The target was a bacterial 8-amino-7-oxononanoate synthase, possibly just one domain of it, with this sequence: MLQGDERRAQLQRRIAELRAGITTLNLPFELVPSRTGIQALVIGDNVKTLAVAAKLLEQGYWVPAIRPPTVPVGSARLRISLSAAHTPGHITGLVDALAKAV

The starting design was a minibinder of 67 residues: QKELDKLYYQEQLEIEKIFRKFGGKFGVKIPDSVNVNSPKFKKEMKQFNKEMNKLEKKFEKLEKELN

Predicted structure:
Amino acid sequence: MLQGDERRAQLQRRIAELRAGITTLNLPFELVPSRTGIQALVIGDNVKTLAVAAKLLEQGYWVPAIRPPTVPVGSARLRISLSAAHTPGHITGLVDALAKAV
Amino acid sequence: QKELDKLYYQEQLEIEKIFRKFGGKFGVKIPDSVNVNSPKFKKEMKQFNKEMNKLEKKFEKLEKELN
Repeated sequence: MLQGDERRAQLQRRIAELRAGITTLNLPFELVPSRTGIQALVIGDNVKTLAVAAKLLEQGYWVPAIRPPTVPVGSARLRISLSAAHTPGHITGLVDALAKAV
Repeated sequence: QKELDKLYYQEQLEIEKIFRKFGGKFGVKIPDSVNVNSPKFKKEMKQFNKEMNKLEKKFEKLEKELN
């Protein structure tokens, strides 16, 4: 009831933190508009997307590379899946790891 | 617009269901205690990813139908 609204607000804060953090990195990649916990960063190239995902995993951040045929050719992306249970530290850490991985 | 907001809320409820199904193990940060190279963990990662792919396609289609 009220906890559901609070959880949605918490998730929205995590999404805003992620999107602001990625924007600050000034990457040449599109962060797809989304109001849910599924946040996609389109890198485009399959090999580069896999390489970034692997570097993130080395830092303890599992952010899978989603590639054709799941998505159209040339639109490979990282899928960042957020929940209301994630903390601001998780978001900050992910953004820092992403900066190192690109 | 009211229907789109309802759809996004439903999508997030299903996302949270998937997280709970896998015991909260999968999120952006993998616990240090987890062996990411174990066959068991790799199998669970693959299944989690498969369910997320399915959910995304389902809601992409439903969103398109509202337009």

The binder met the site with two helices and the loop between them. Its first helix lay against target residues R7, R8 and L11 and the stretches from R35 to I38 and S81 to H86. Its loop made backbone hydrogen bonds with target G60 and W62, and its second helix covered target I38, W62, P64, T70 and R79. All structures and effects on binding described here were computed, and none was measured in a laboratory. Each candidate was built from the best design so far, called the reference, and compared with it.

The predicted effect of M52A on binding was strongly negative. In the binder's second helix, M52 had rested against target I38 and R79, and with alanine the binder could not be placed reliably. The long side chain probably filled space that a methyl group could not.

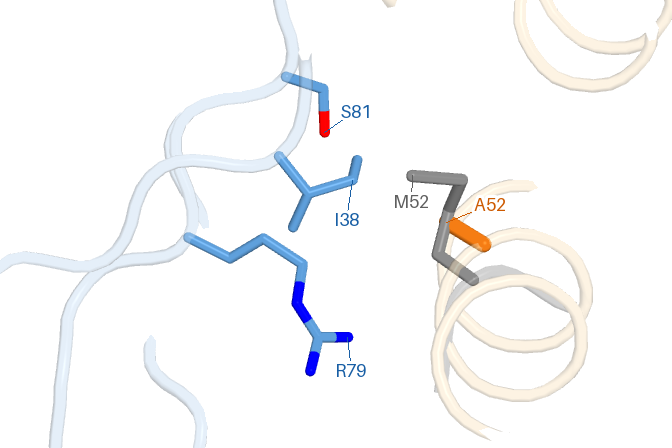
M52A is shown near target I38, R79 and S81, with the old side chain gray, the new one orange and target residues blue. Each close-up shows one of several predicted models, with close polar atoms joined by dashes; the discussion ignores those that don't recur across predictions.

Q1S was worth a look, because it improved predicted binding. At the binder's N terminus, glutamine had only grazed target R35, and serine made no lasting contact, so the contacts did not explain the gain. This candidate became the reference.

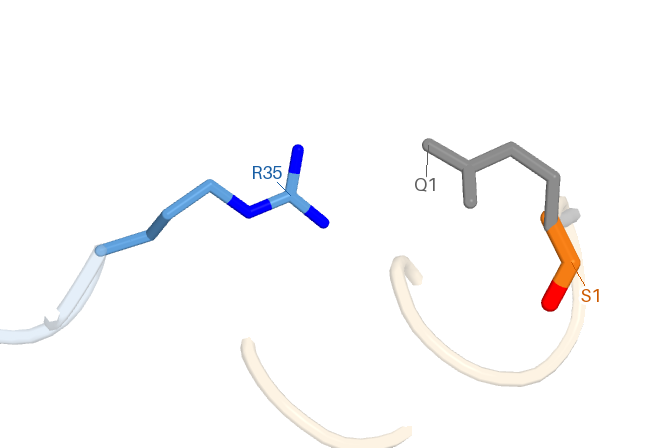
Q1S is shown beside target R35.

Swapping in E16Q left a much weaker predicted binder. E16, in the first helix, had leaned on target S83 and hydrogen-bonded to the backbone of A84, whereas glutamine merely brushed target R7 and A84. Since the two side chains are similar in size, the negative charge may have mattered, particularly so near target R7.

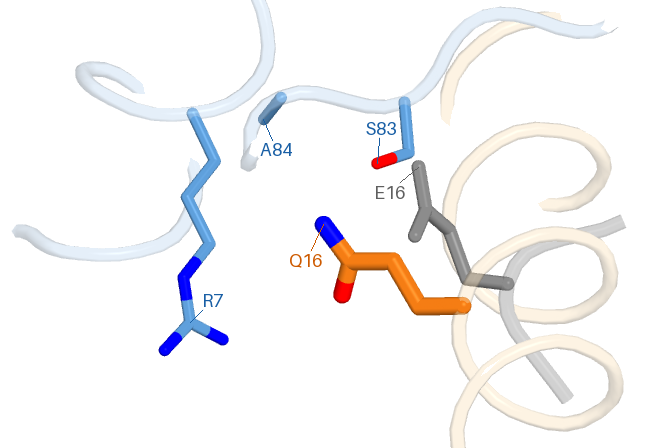
E16Q is shown with target R7, S83 and A84.

Together, V28I and N49Q had a negative effect on modelled binding. In the loop, isoleucine kept the backbone bond to target W62 and reached L82 and H90, but left Y61. In the second helix, glutamine touched target I66, giving up asparagine's contacts with W62 and P64 and its hydrogen bond to R79. Either substitution could have caused the decline.

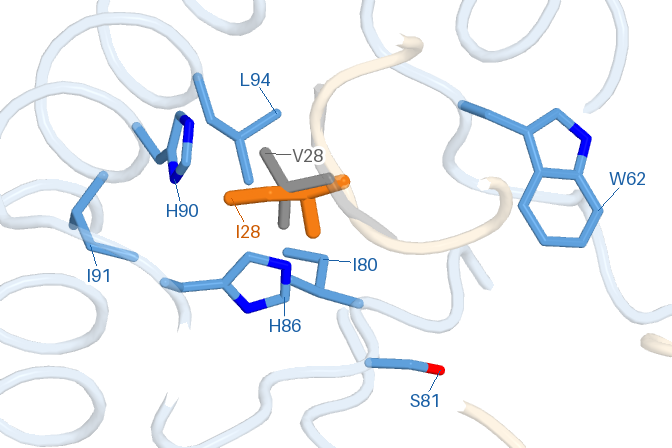
V28I is shown among target residues including W62, H86, H90 and L94.

Y9D with E16L merited a look, as the pair greatly impaired predicted binding. In the first helix, aspartate kept tyrosine's contact with target R8 and added a salt bridge to it, but leucine lost glutamate's hold on target S83 and A84. The salt bridge from binder D5 to target R35 also disappeared. One new charge pair evidently could not offset the rest.

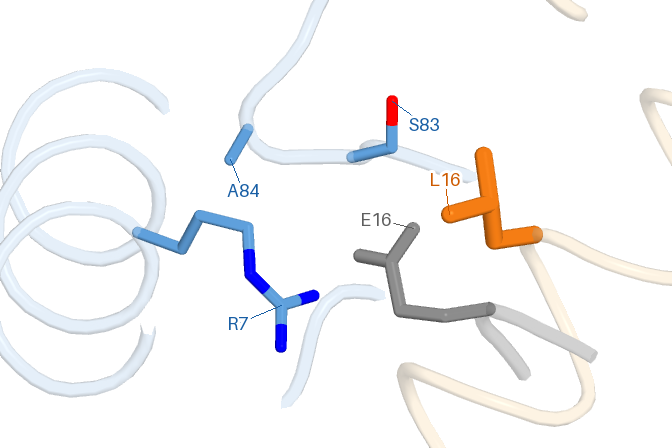
E16L is shown near target R7, S83 and A84.

Introducing F19W made the design a far weaker binder in the prediction. This first-helix phenylalanine had sat against target S81, L82, S83 and H86, and tryptophan retained all but L82. So small a change in contacts hardly explained the drop, though the larger ring may have fitted poorly.

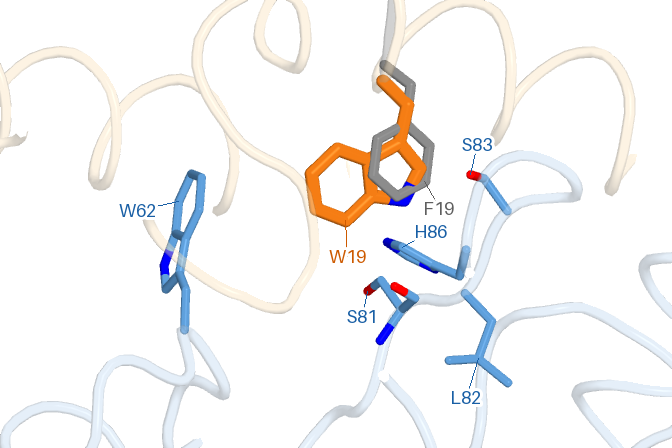
F19W is shown with target W62, S81, L82, S83 and H86.

The computed effect of G27L on binding was positive. The loop glycine had only skimmed the target, while leucine settled against target A85 and H86 and hydrogen-bonded to H86 through its backbone. Binder Q12 and E16 also gained hydrogen bonds, to target L82 and S83 respectively, although some nearby packing was lost. Covering more surface with a nonpolar side chain plausibly helped, and L27 joined S1 in the reference.

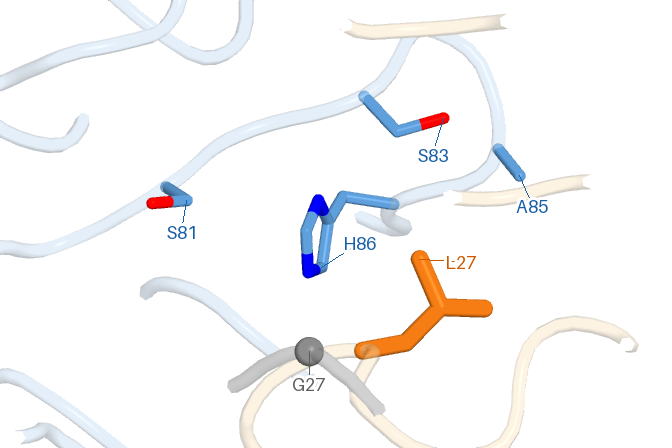
G27L is shown beside target S81, S83, A85 and H86.

E16T deserved attention because it sharply reduced predicted binding. Glutamate's hydrogen bonds to target S83 and the A84 backbone vanished, and threonine found no stable partner. It was probably too short to span the gap, and it also lacked the charge.

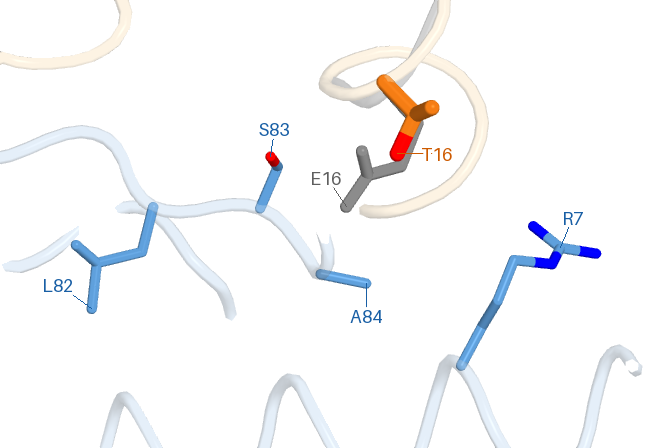
E16T is shown with target R7, L82, S83 and A84.

Swapping in L27H gave a design expected to bind far more weakly. Histidine preserved leucine's contacts with target A85 and H86 and added hydrogen bonds to S83 and H86, while the first helix lost some polar contacts and gained others. A polar group must shed water to enter an interface, which may be why the extra bonds did not pay.

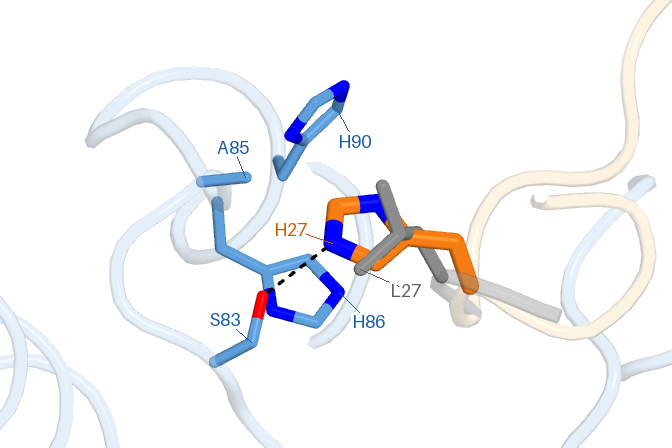
L27H is shown near target S83, A85, H86 and H90.

The joint effect of M45L and N49H on predicted binding was severely negative. In the second helix, M45 had touched target W62, while N49 had met P64 and hydrogen-bonded to R79. The candidate yielded no dependable bound arrangement, so its contacts could not be read, and neither substitution could be blamed alone.

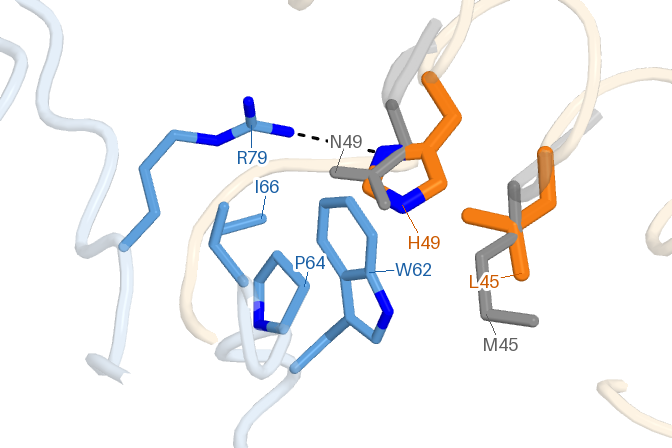
M45L and N49H are shown with target W62, P64, I66 and R79.

N49D with N53Y was worth examining, because it greatly weakened modelled binding. Both second-helix asparagines had hydrogen-bonded to target R79, and neither replacement did. Aspartate lay against target W62, forming no salt bridge with the arginine despite its charge, and tyrosine stayed on target T70. Losing both bonds was a likely cost.

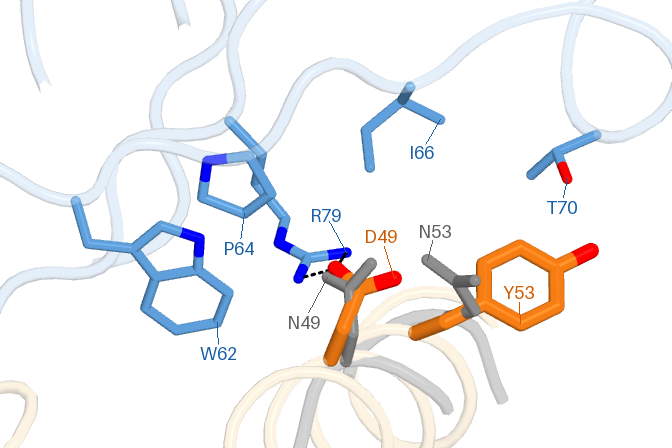
N49D and N53Y are shown among target W62, P64, I66, T70 and R79.

Putting in L27A and E56K left a weaker predicted binder. Alanine still touched target H86 but lost the hydrogen bond to it and no longer reached A85. In the second helix, lysine kept glutamate's contact with target I38 but, being positive, could not keep the salt bridge to R79. The two effects could not be separated.

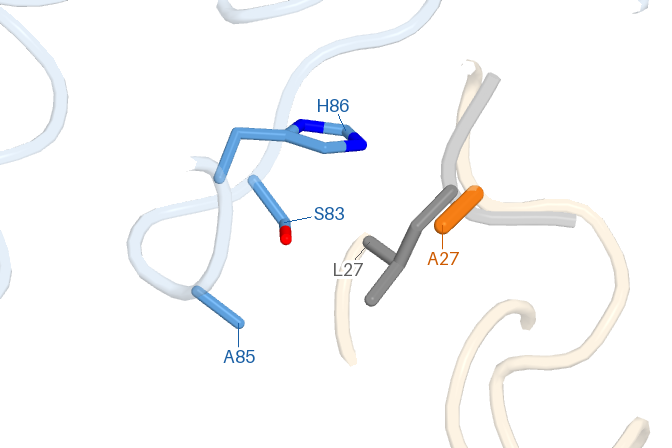
L27A is shown beside target S83, A85 and H86.

The effect of L27Q plus N49Q on computed binding was strongly negative. Binder Q27 made only glancing contact with target W62 and H86, where leucine had covered A85 and H86. Binder Q49 lay against target W62 and P64 but again missed the hydrogen bond to R79, suggesting that its extra methylene misplaced the amide.

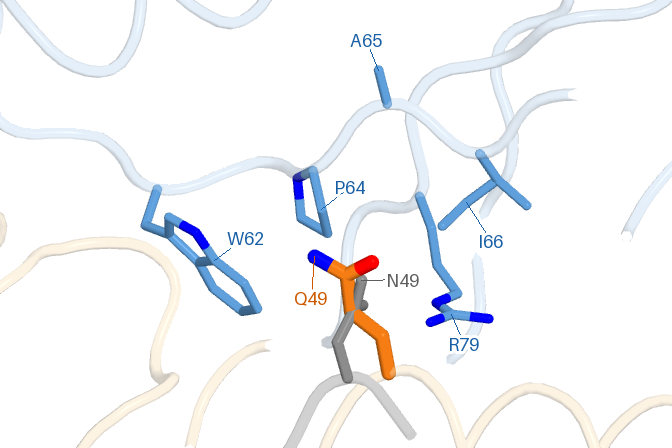
N49Q is shown with target W62, P64, A65, I66 and R79.

E16L combined with F19W was worth a look, since it severely impaired predicted binding. Leucine touched target S83 but could not make glutamate's hydrogen bonds, and tryptophan kept none of phenylalanine's contacts with target S81, L82 and S83. This agreed with the earlier single substitutions at both positions.

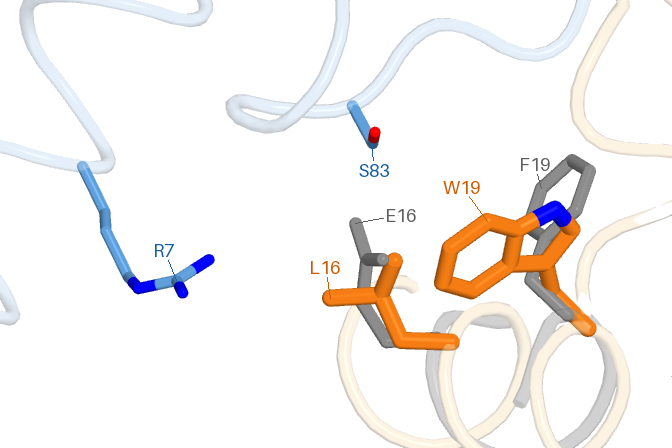
E16L and F19W are shown near target R7 and S83, with the old binder laid onto the new pose.

Swapping in E51D left an about equally good binder, by prediction. Neither acid at this second-helix position held a contact with the target. Several first-helix contacts rearranged anyway, a reminder that distant shifts need not signal a change in binding. The reference stayed as it was.

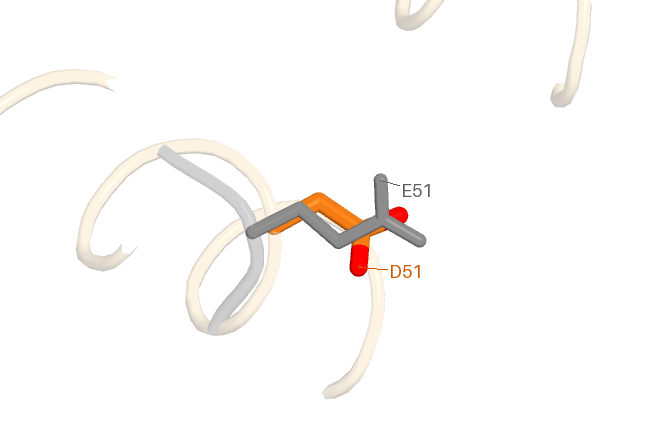
E51D is shown with no target residue close enough to be drawn.

F19H and F41I together had a positive effect on predicted binding. Histidine traded phenylalanine's packing for a hydrogen bond to the backbone of target S81. Binder I15 gained contact with target G37, and binder E16 formed a salt bridge with target R7. A compact polar ring may have suited the exposed backbone, but F41I, in the second helix and off the interface before and after, could have contributed indirectly. Both substitutions entered the reference.

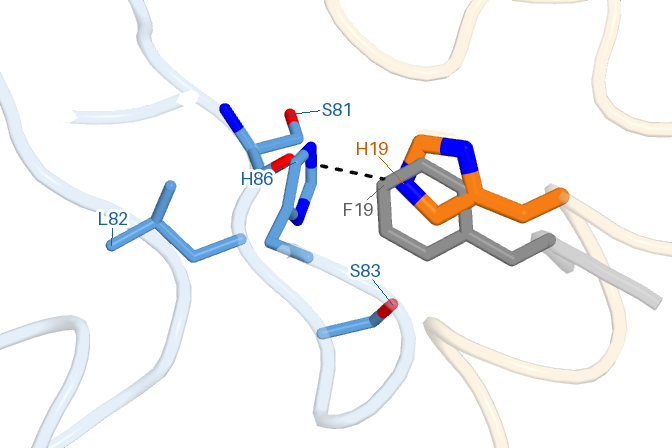
F19H is shown with target S81, L82, S83 and H86.

R20M with M45F merited attention, because it greatly reduced modelled binding. Methionine removed a first-helix positive charge from beside target R7 and made no contact itself. Phenylalanine kept the contact with target W62 and added P64, but binder F48 lost its place on W62. Crowding around that tryptophan was one possible cause, though neither substitution was tested alone.

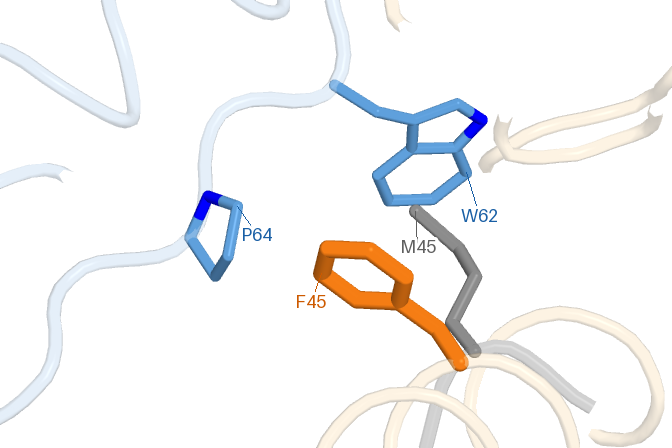
M45F is shown beside target W62 and P64.

Bringing in E16K and L27I produced a far weaker predicted binder. Lysine put a positive charge beside target R7, where glutamate had formed a salt bridge, and lost the hydrogen bond to A84. Isoleucine only brushed target H86 and H90, without leucine's fit against A85 and H86. Repulsion and altered branching may both have contributed.

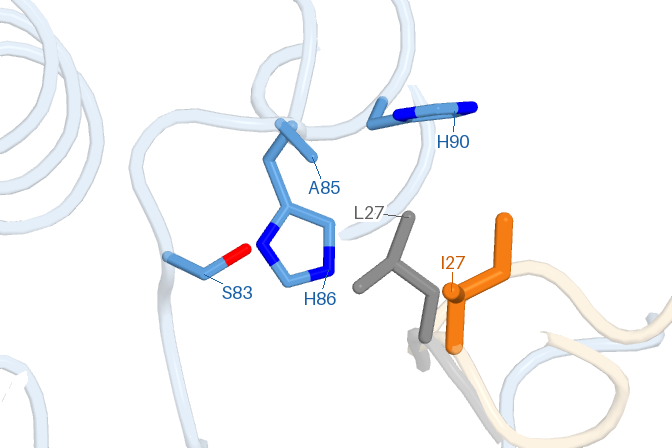
L27I is shown near target S83, A85, H86 and H90.

The predicted effect of Q12F with E51D was positive. In the first helix, glutamine had touched target L11 and hydrogen-bonded to the R7 backbone. Phenylalanine gave up that bond but nestled against target R7, R8, L11 and A84, whose side chains offer nonpolar surface, including the arginine stems. Binder D51 made no lasting contact, and E51D alone had been neutral on an earlier reference, so Q12F probably supplied the gain. Both were kept.

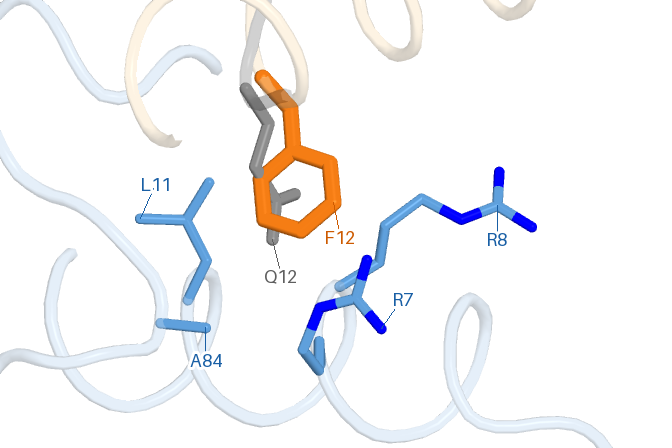
Q12F is shown among target R7, R8, L11 and A84.

That candidate was the best overall, carrying Q1S, Q12F, F19H, G27L, F41I and E51D, and its confidently modelled complex ranked far above the start in predicted binding. Its sequence was: SKELDKLYYQEFLEIEKIHRKFGGKFLVKIPDSVNVNSPKIKKEMKQFNKDMNKLEKKFEKLEKELN

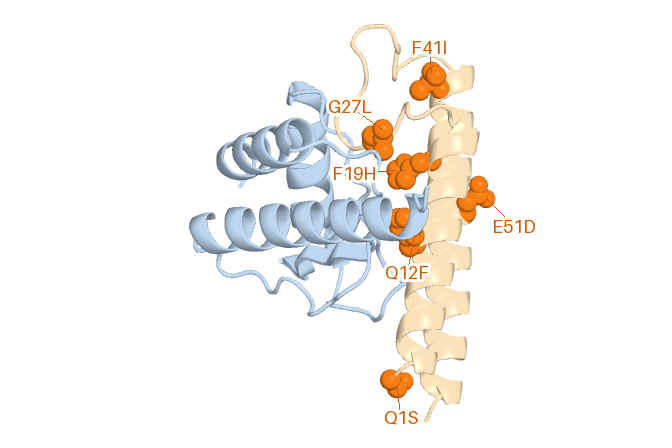
The whole final complex is shown with the target pale blue, the binder pale orange and the side chains that differ from the start as orange spheres.

Against this target, the predictions favored a first helix with phenylalanine at position 12, on the patch around target L11, and glutamate at 16, near target R7, S83 and A84. Every candidate that replaced that glutamate fared far worse. At binder position 19 they accepted phenylalanine, favored histidine when paired with I41, and disfavored tryptophan. In the loop, they preferred leucine at 27 against target A85 and H86, while the backbones of binder V28 and I30 paired with target W62 and G60.

In the second helix, the favored designs kept methionine at 52, M45 and F48 against target W62, and N49, N53 and E56 as polar partners for target R79, although much of that evidence came from paired substitutions. The predictions argued against shrinking position 52 to alanine, putting a polar side chain at 27 and, less certainly, placing lysine opposite target R7 or R79.